The starting design was a helical minibinder of 72 residues, set against the anaerobic ribonucleoside-triphosphate reductase-activating protein from Erysipelotrichaceae. Nothing here was measured: every structure and outcome is a computer prediction.

Target sequence: MAKIRVATLLFDSIVDGPGLRNVLFVQGCSHGCLGCHNPESWDPLGAQAVDTQEIIQRLLEHPTRNLTLSGGEPFEQAEALVDIVKELKKHQFNLWSYSGYTYERLLEGSPAQKELLSYLDVLVDGPFILAKRSLSLLYRGSTNQRLIDLNATRQQKETIFFQPDISRVPAKQNLYI

Starting design: GYSILFKEIFYGHESPRDRILAHKLKLALEANPNASLDEQVKIVKEVLKEYGYTATDDEAKEMIAFIKSALQ

This is the structural model for those sequences.
């Protein structure tokens, strides 16, 4: 039975990708980014390992079929995540993942990292860089990070960026009706 | 534009703590479906205070509008 270290599992987040998305925050990160707002996620022993089948069951019991992988570093637990996302794709999940690794680095990664990447719809890649922090970016913390449309990229065989729909942000004047 | 506080919580994508706070704000409004706008502002300000943030009424209303729009 494969095990995964999980910090938390959220259901129907509104800030972790478009629409309502469940979020799996994994535990463990080796990046050590300066100014990280979540250093408690760095220690892989900071959370108890759980059965990947339990995570699958909790996600399938909930009706939402959008999942974002986040937390520490998802690609440091790629083997366990492959077990999860392989099953979820049979249930038409839309899959996003954050990674402090770049897309190009993951293409040269371990077999499990490459397999995990093959199941994802969108990758948000790149480490958080405090000097490049921006509050004007959807789904990214710093300007070096990219939203990569992995379906389009695989189809066209060149890096294609995902275009988030910022028109869904409510107008401020509607707050006073 | 949105306030700096709104952006810290809802667009501060490097902070899982703030993303969890954004989620708790959503849950608090969902738990009070019959609340008036004034009651919703109070709810939002109380949740923010638990996370160490102080918000104006206008900042709370920004968050309420965003959450309601995202849930439609």
């Amino acid at each position: 039975m494969a095990k995964i270290r999980v910090a938390t599992l959220l259901f129907d987040s509104i800030v972790d990708g478009p629409g309502l998305r469940n979020v799996l925050f994994v535990q463990g990160c080796s990046h050590g980014c300066l100014g990280c707002h979540n250093p408690e996620s760095w220690d892989p022993l900071g959370a108890q390992a759980v059965d990947t089948q339990e995570i699958i069951q909790r996600l399938l019991e909930h009706p939402t079929r959008n999942l974002t992988l986040s937390g520490g570093e998802p690609f440091e637990q790629a083997e366990a995540l492959v077990d999860i996302v392989k099953e979820l794709k049979k249930h038409q999940f839309n899959l996003w993942s954050y990674s402090g690794y770049t897309y190009e680095r993951l293409l040269e990664g371990s077999p499990a990292q490459k397999e995990l990447l093959s199941y994802l719809d969108v990758l948000v890649d790149g480490p958080f860089i405090l000097a490049k922090r921006s509050l004007s970016l959807l789904y990214r913390g710093s300007t070096n990070q990219r939203l990569i449309d992995l379906n389009a990229t695989r189809q066209q065989k060149e890096t294609i960026f995902f275009q988030p729909d910022i028109s869904r942000v409510p107008a401020k004047q509607n707050l006073y009706i | 534009g949105y306030s700096i506080l709104f952006k810290e919580i809802f667009y501060g994508h490097e902070s899982p703590r703030d993303r969890i706070l954004a989620h708790k704000l959503k849950l608090a409004l969902e738990a009070n479906p019959n609340a008036s706008l004034d009651e919703q502002v109070k709810i939002v300000k109380e949740v923010l205070k638990e996370y160490g943030y102080t918000a104006t009424d206008d900042e709370a209303k920004e968050m309420i509008a965003f959450i309601k729009s995202a849930l439609q």

The binder's first helix lay along the target's L135 and L138, and the following loop reached H37 and the backbone of V15 and Y139. From the second helix, R19 formed a salt bridge with the target's D16, while the fourth helix rested against the target's I14 and P170. Each mutant was made from, and compared with, the best design up to that point, here called the working design.

## Mutant 1: positions 23 and 62

H23->S/E62->R lowered the predicted affinity. The smaller serine still touched the target's L10 but lost the histidine's hydrogen bond to the backbone of the target's F11. Position 62 made no lasting contact with either charge. The missing bond may have mattered, though the binder's Y2 and S69 also lost contacts.

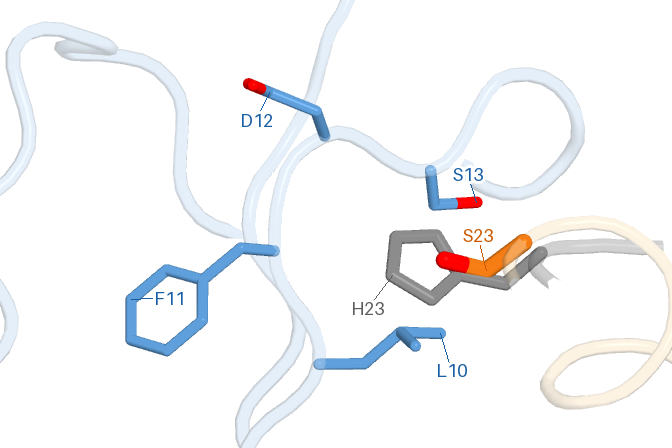
H23->S near the target's L10 and F11, with the old side chain gray, the new one orange and target residues blue. Here and below, any dashes link polar atoms that lie close in one sampled model; the discussion ignores those that don't recur across predictions.

## Mutant 2: positions 2 and 19

With Y2->H/R19->A, predicted affinity was far lower, and the binder had no reliable placement. Y2 had leaned on the target's V169 and P170. R19 had lain against the target's V15 and F25, paired with its D16 and hydrogen-bonded to its S70. Alanine can replace neither that reach nor that charge, making it the likelier cause, although the mutations were not separated.

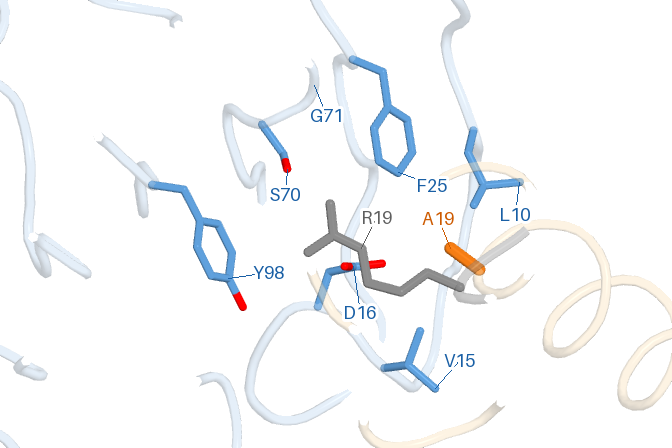
R19->A among the target's V15, D16, F25 and S70.

## Mutant 3: positions 26, 58 and 69

Predicted affinity fell steeply for K26->R/D58->G/S69->P, and the docking became uncertain. K26 had hydrogen-bonded to the backbone of the target's D12, and S69 had touched the target's P170. Glycine and proline both tend to destabilize helices, so placing them in the fourth helix may have done more harm than exchanging one positive residue for another.

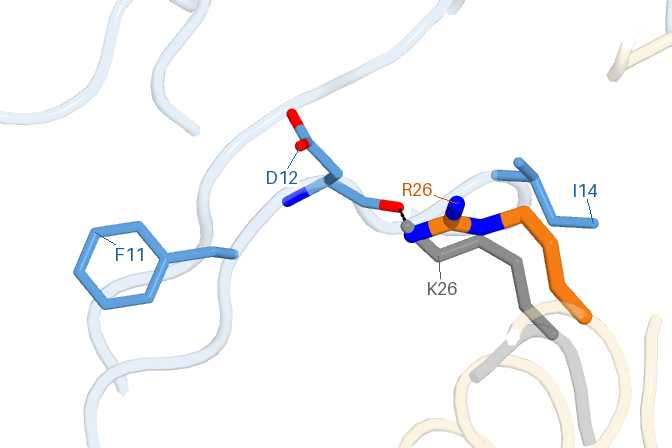
K26->R beside the target's F11, D12 and I14.

## Mutant 4: position 66

F66->L alone gave a much lower predicted affinity and left no dependable binding mode. The phenylalanine had covered the target's I14 and P170. Leucine is also hydrophobic, but smaller and not flat, so this patch seems to depend on side-chain shape as well.

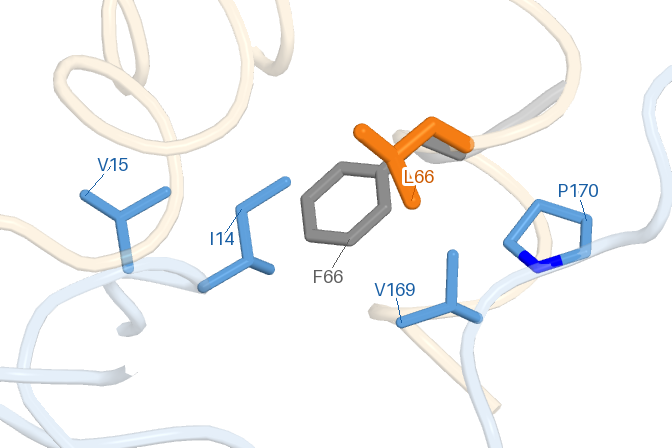
F66->L, overlaid on the earlier design's pose, near the target's I14 and P170.

## Mutant 5: positions 8, 16 and 58

For E8->D/P16->D/D58->E, predicted affinity was far lower, with no convincing arrangement on the target. E8 had paired with the target's R133, and P16 had sat against its F25 and N38, while D58 had no stable contact. Shortening the acid at 8 may have strained the salt bridge, and a charge beside F25 could be costly to bury.

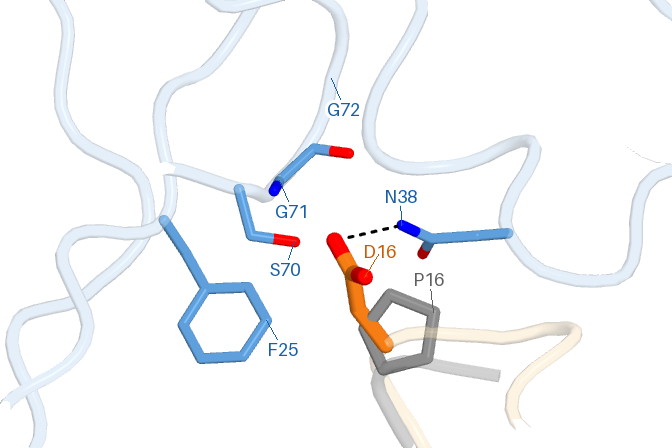
P16->D next to the target's F25 and N38.

## Mutant 6: positions 2 and 14

Y2->F/E14->D raised the predicted affinity and became the working design. Without the hydroxyl, the ring at 2 kept the target's P170 and traded V169 for A171 and K172. The shorter acid at 14 stayed against the target's F128 but lost H37 and the salt bridge to R133. These contacts offer no clear explanation for the gain, and neither mutation can be credited alone.

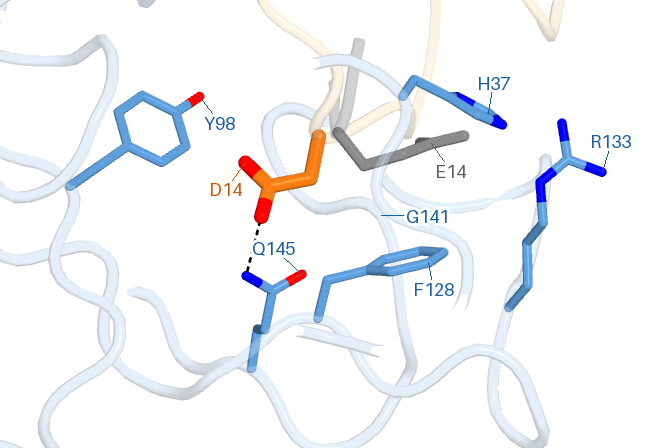
E14->D near the target's H37, F128 and R133.

## Mutant 7: position 20

Predicted affinity was much lower after I20->A. In the working design, the isoleucine touched the target's F25. Alanine made no lasting contact, and the neighboring binder residue R19 lost its hydrogen bond to the target's S70. A bulky hydrophobic side chain here probably both covers the target and helps seat the second helix.

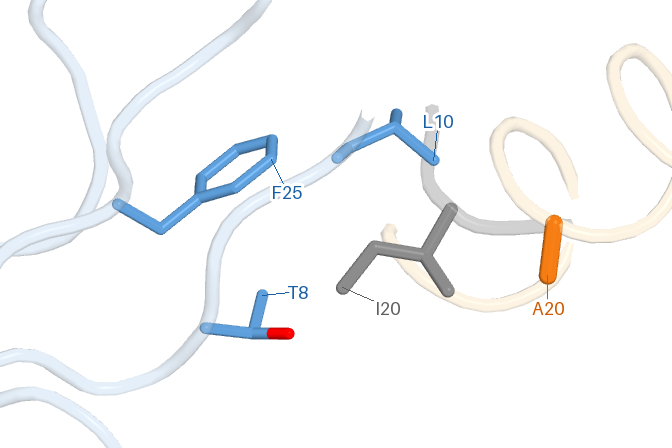
I20->A facing the target's T8, L10 and F25.

## Mutant 8: position 16

The single mutation P16->M gave a higher predicted affinity and was carried forward. Proline had touched the target's F25 and N38, whereas methionine kept F25 and reached A7. Its long, flexible, nonpolar side chain plausibly fitted this surface better, even though the binder's I20 lost its own contact with F25.

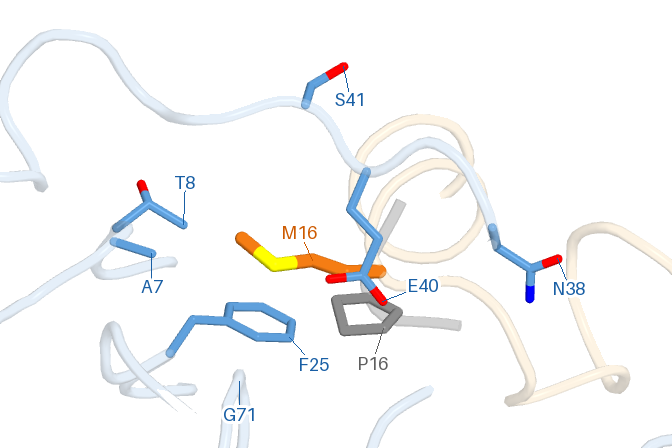
P16->M among the target's A7, F25 and N38.

## Mutant 9: positions 27, 44 and 59

L27->D/V44->F/E59->Q sharply reduced the predicted affinity. None of these positions held a contact with the target before or after, so the explanation is probably indirect. A large ring at 44, for instance, could have crowded the binder's fold. Elsewhere, the binder's K26 and E62 came away from the target's I14 and K172, respectively.

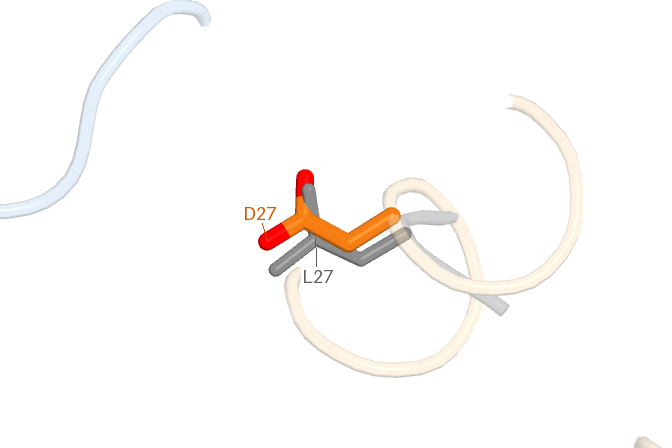
L27->D, with no target residue close enough to be drawn.

## Mutant 10: positions 8, 23 and 47

The predicted affinity of E8->L/H23->N/V47->L was far lower. Leucine at 8 kept the contact with the target's L135, and asparagine at 23 stayed on the target's L10 while adding a hydrogen bond to its F11 backbone. Position 47 remained off the interface. The binder's G1 lost a backbone hydrogen bond to the target's K172, but the contacts hardly account for so large a drop.

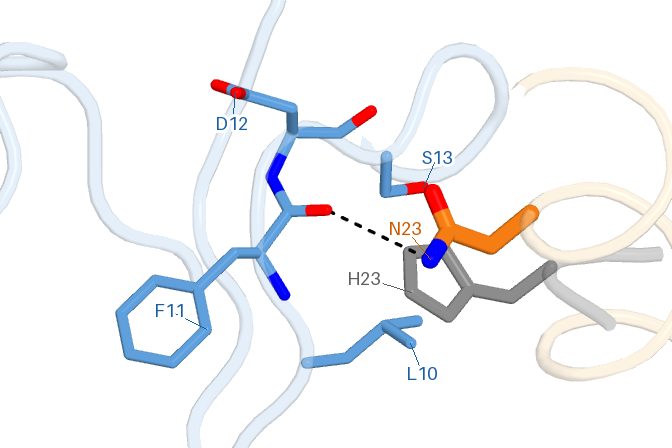
H23->N beside the target's L10 and F11.

## Mutant 11: positions 15, 16 and 66

S15->A/M16->E/F66->Y brought a large fall in predicted affinity. Serine had only grazed the target's N38, and alanine now touched its H37. Glutamate hydrogen-bonded to N38 but gave up the target's A7, while tyrosine kept the target's I14 and P170. Possibly the new bond could not repay putting a charge against the target's F25, or the added hydroxyl at 66 fitted poorly.

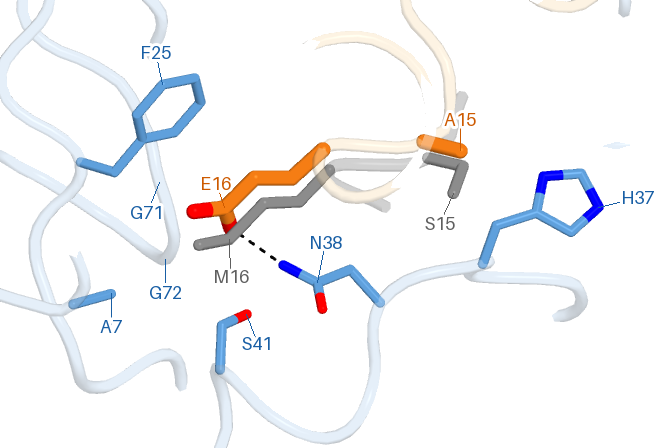
M16->E and S15->A near the target's F25, H37 and N38.

## Mutant 12: positions 17 and 70

Predicted affinity was lower with R17->N/A70->L. The arginine had just brushed the target's E40, and the asparagine made a backbone hydrogen bond to its N38. Leucine at 70 touched the target's P170 as well as I14, but the binder's F66 lost I14. The larger side chain may have displaced a more useful neighbor.

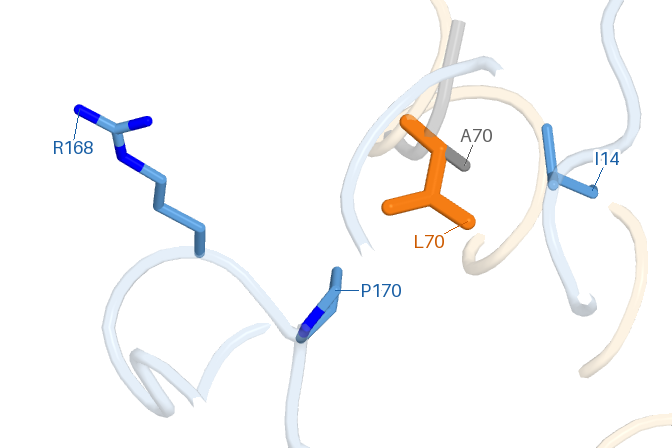
A70->L near the target's I14, R168 and P170.

## Mutant 13: positions 8, 62 and 66

E8->R/E62->K/F66->G sent predicted affinity far lower. Arginine at 8 left the target's L135 and placed a positive charge near its R133. Lysine at 62 gave up the salt bridge that glutamate had made with the target's K172. Glycine at 66 lost the target's I14 and scarcely reached P170. Repulsion, a lost charge pair and lost hydrophobic cover could each have contributed.

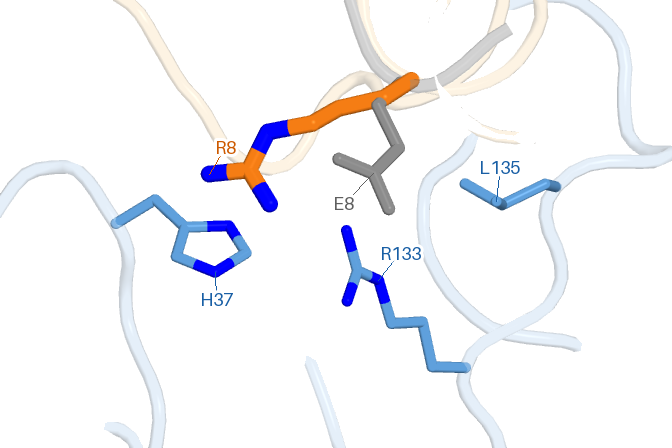
E8->R close to the target's R133 and L135.

## Mutant 14: positions 23 and 53

H23->N/Y53->K left predicted affinity essentially unchanged, and the working design stayed. Asparagine again kept the target's L10 and hydrogen-bonded to its F11 backbone, while position 53 had no lasting contact. Asparagine thus appeared acceptable at 23, which shifted suspicion in mutant 10 toward the other mutations.

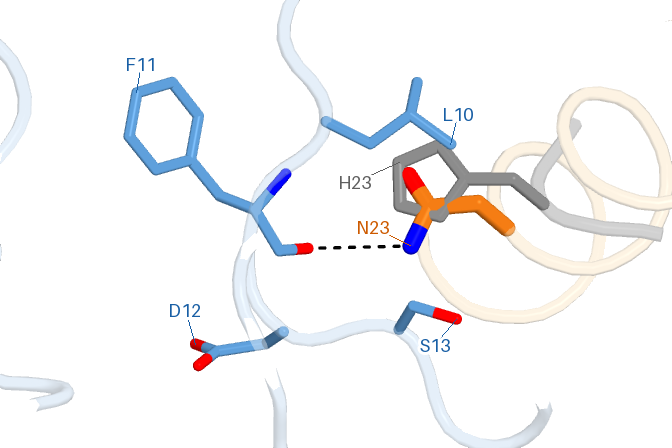
H23->N alongside the target's L10, F11 and D12.

## Mutant 15: positions 7, 62 and 70

K7->V/E62->F/A70->W had a lower predicted affinity. Valine kept the contact with the target's L135, but phenylalanine could not replace the salt bridge to its K172. Tryptophan spread from the target's I14 to G19 and R168, while the binder's I67 lost I14. As with leucine, extra bulk at 70 seemed to come at a neighbor's expense.

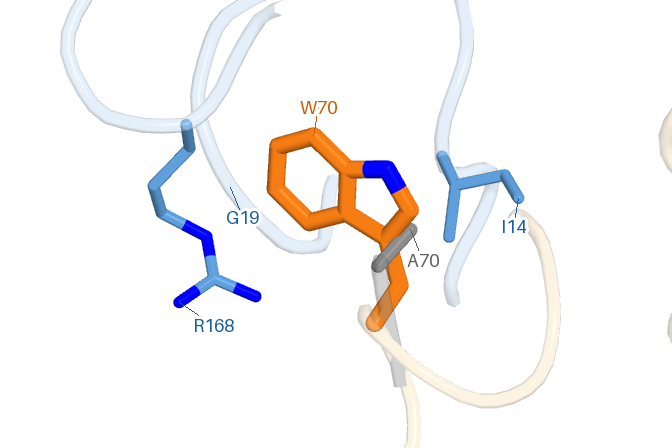
A70->W against the target's I14, G19 and R168.

## Mutant 16: positions 8, 23 and 27

With E8->L/H23->N/L27->D, predicted affinity was higher, and this became the working design. L8 touched the target's L135, a natural hydrophobic partner, N23 stayed on its L10, and D27 had no stable contact. The first helix engaged more widely, K7 reaching the target's L175 and Y11 its L135 and L137, which may have outweighed lost bonds to the target's K172.

Mutant 10 shared the first two mutations, so the difference lay in adding L27->D, leaving out V47->L, or both. Positions away from the interface could evidently reverse a prediction.

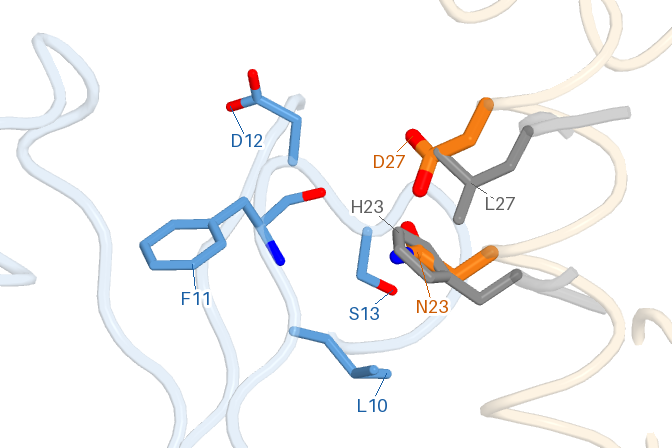
H23->N and L27->D, with the target's L10, F11, D12 and S13.

## Mutant 17: positions 11, 16 and 20

Y11->H/M16->L/I20->P gave a far lower predicted affinity. The binder shifted on the target. Histidine added a hydrogen bond to the backbone of the target's L135, but leucine at 16 lost the target's F25, and proline at 20 lost its T8 and L10. The binder's F10 and H13 also let go of the target's V15. Proline may have distorted the second helix, though the three mutations share the result.

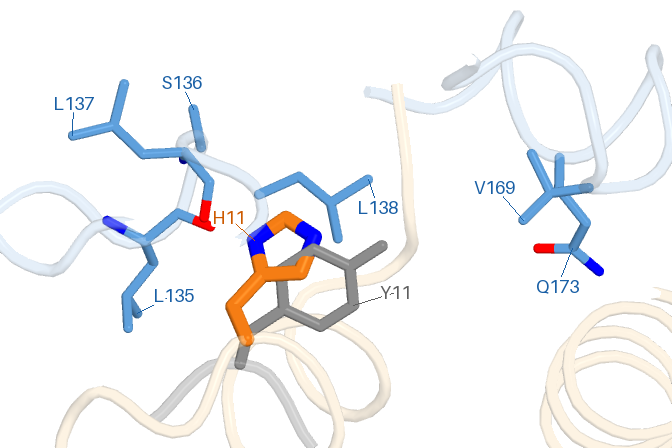
Y11->H beside the target's L135, S136, L137 and L138.

## What the target wants

The best design overall was mutant 16, carrying Y2->F/E8->L/E14->D/P16->M/H23->N/L27->D. Its predicted affinity was far higher than that of the starting design, and its interface was modelled with confidence.

Final design: GFSILFKLIFYGHDSMRDRILANKLKDALEANPNASLDEQVKIVKEVLKEYGYTATDDEAKEMIAFIKSALQ

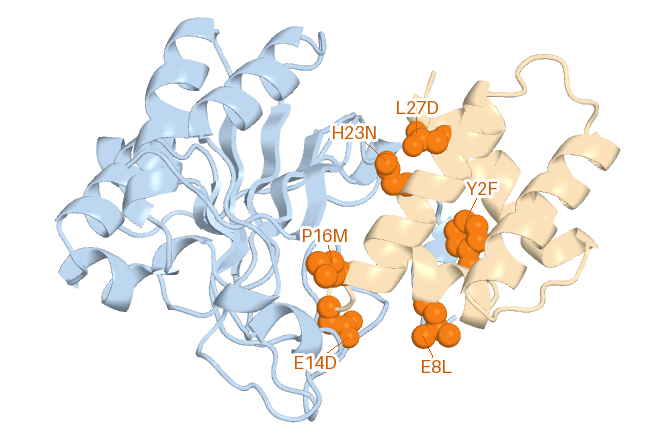
The final complex, with the target pale blue, the binder pale orange and side chains that differ from the start as orange spheres.

The predictions favor hydrophobic side chains of particular shapes. The clearest evidence, from single mutations, supports methionine at binder position 16 against the target's F25, isoleucine at 20 by its T8 and L10, and phenylalanine at 66 on its I14. The best design also kept I67 and a small A70 on that same I14, placed F2 on the target's P170, and gathered K7, L8 and Y11 around the target's L135.

Polar contacts completed the modelled interface, although their individual worth was not isolated. The binder's R19 bonded to the target's D16 and S70, and the binder's H13 and K26 hydrogen-bonded to the target's backbone. In the final model, the binder's D14 reached the target's H37 and R133, contacts it had lacked when first introduced.

The predictions disfavor shrinking the side chains at 20 or 66. Less certainly, since these came in combinations, they argue against removing R19, acids at 16, arginine at 8, bulk at 70, proline or glycine within helices, and larger residues at 44 or 47. Added contacts often accompanied lower predicted affinity, so a new one is best weighed against what its neighbors lose.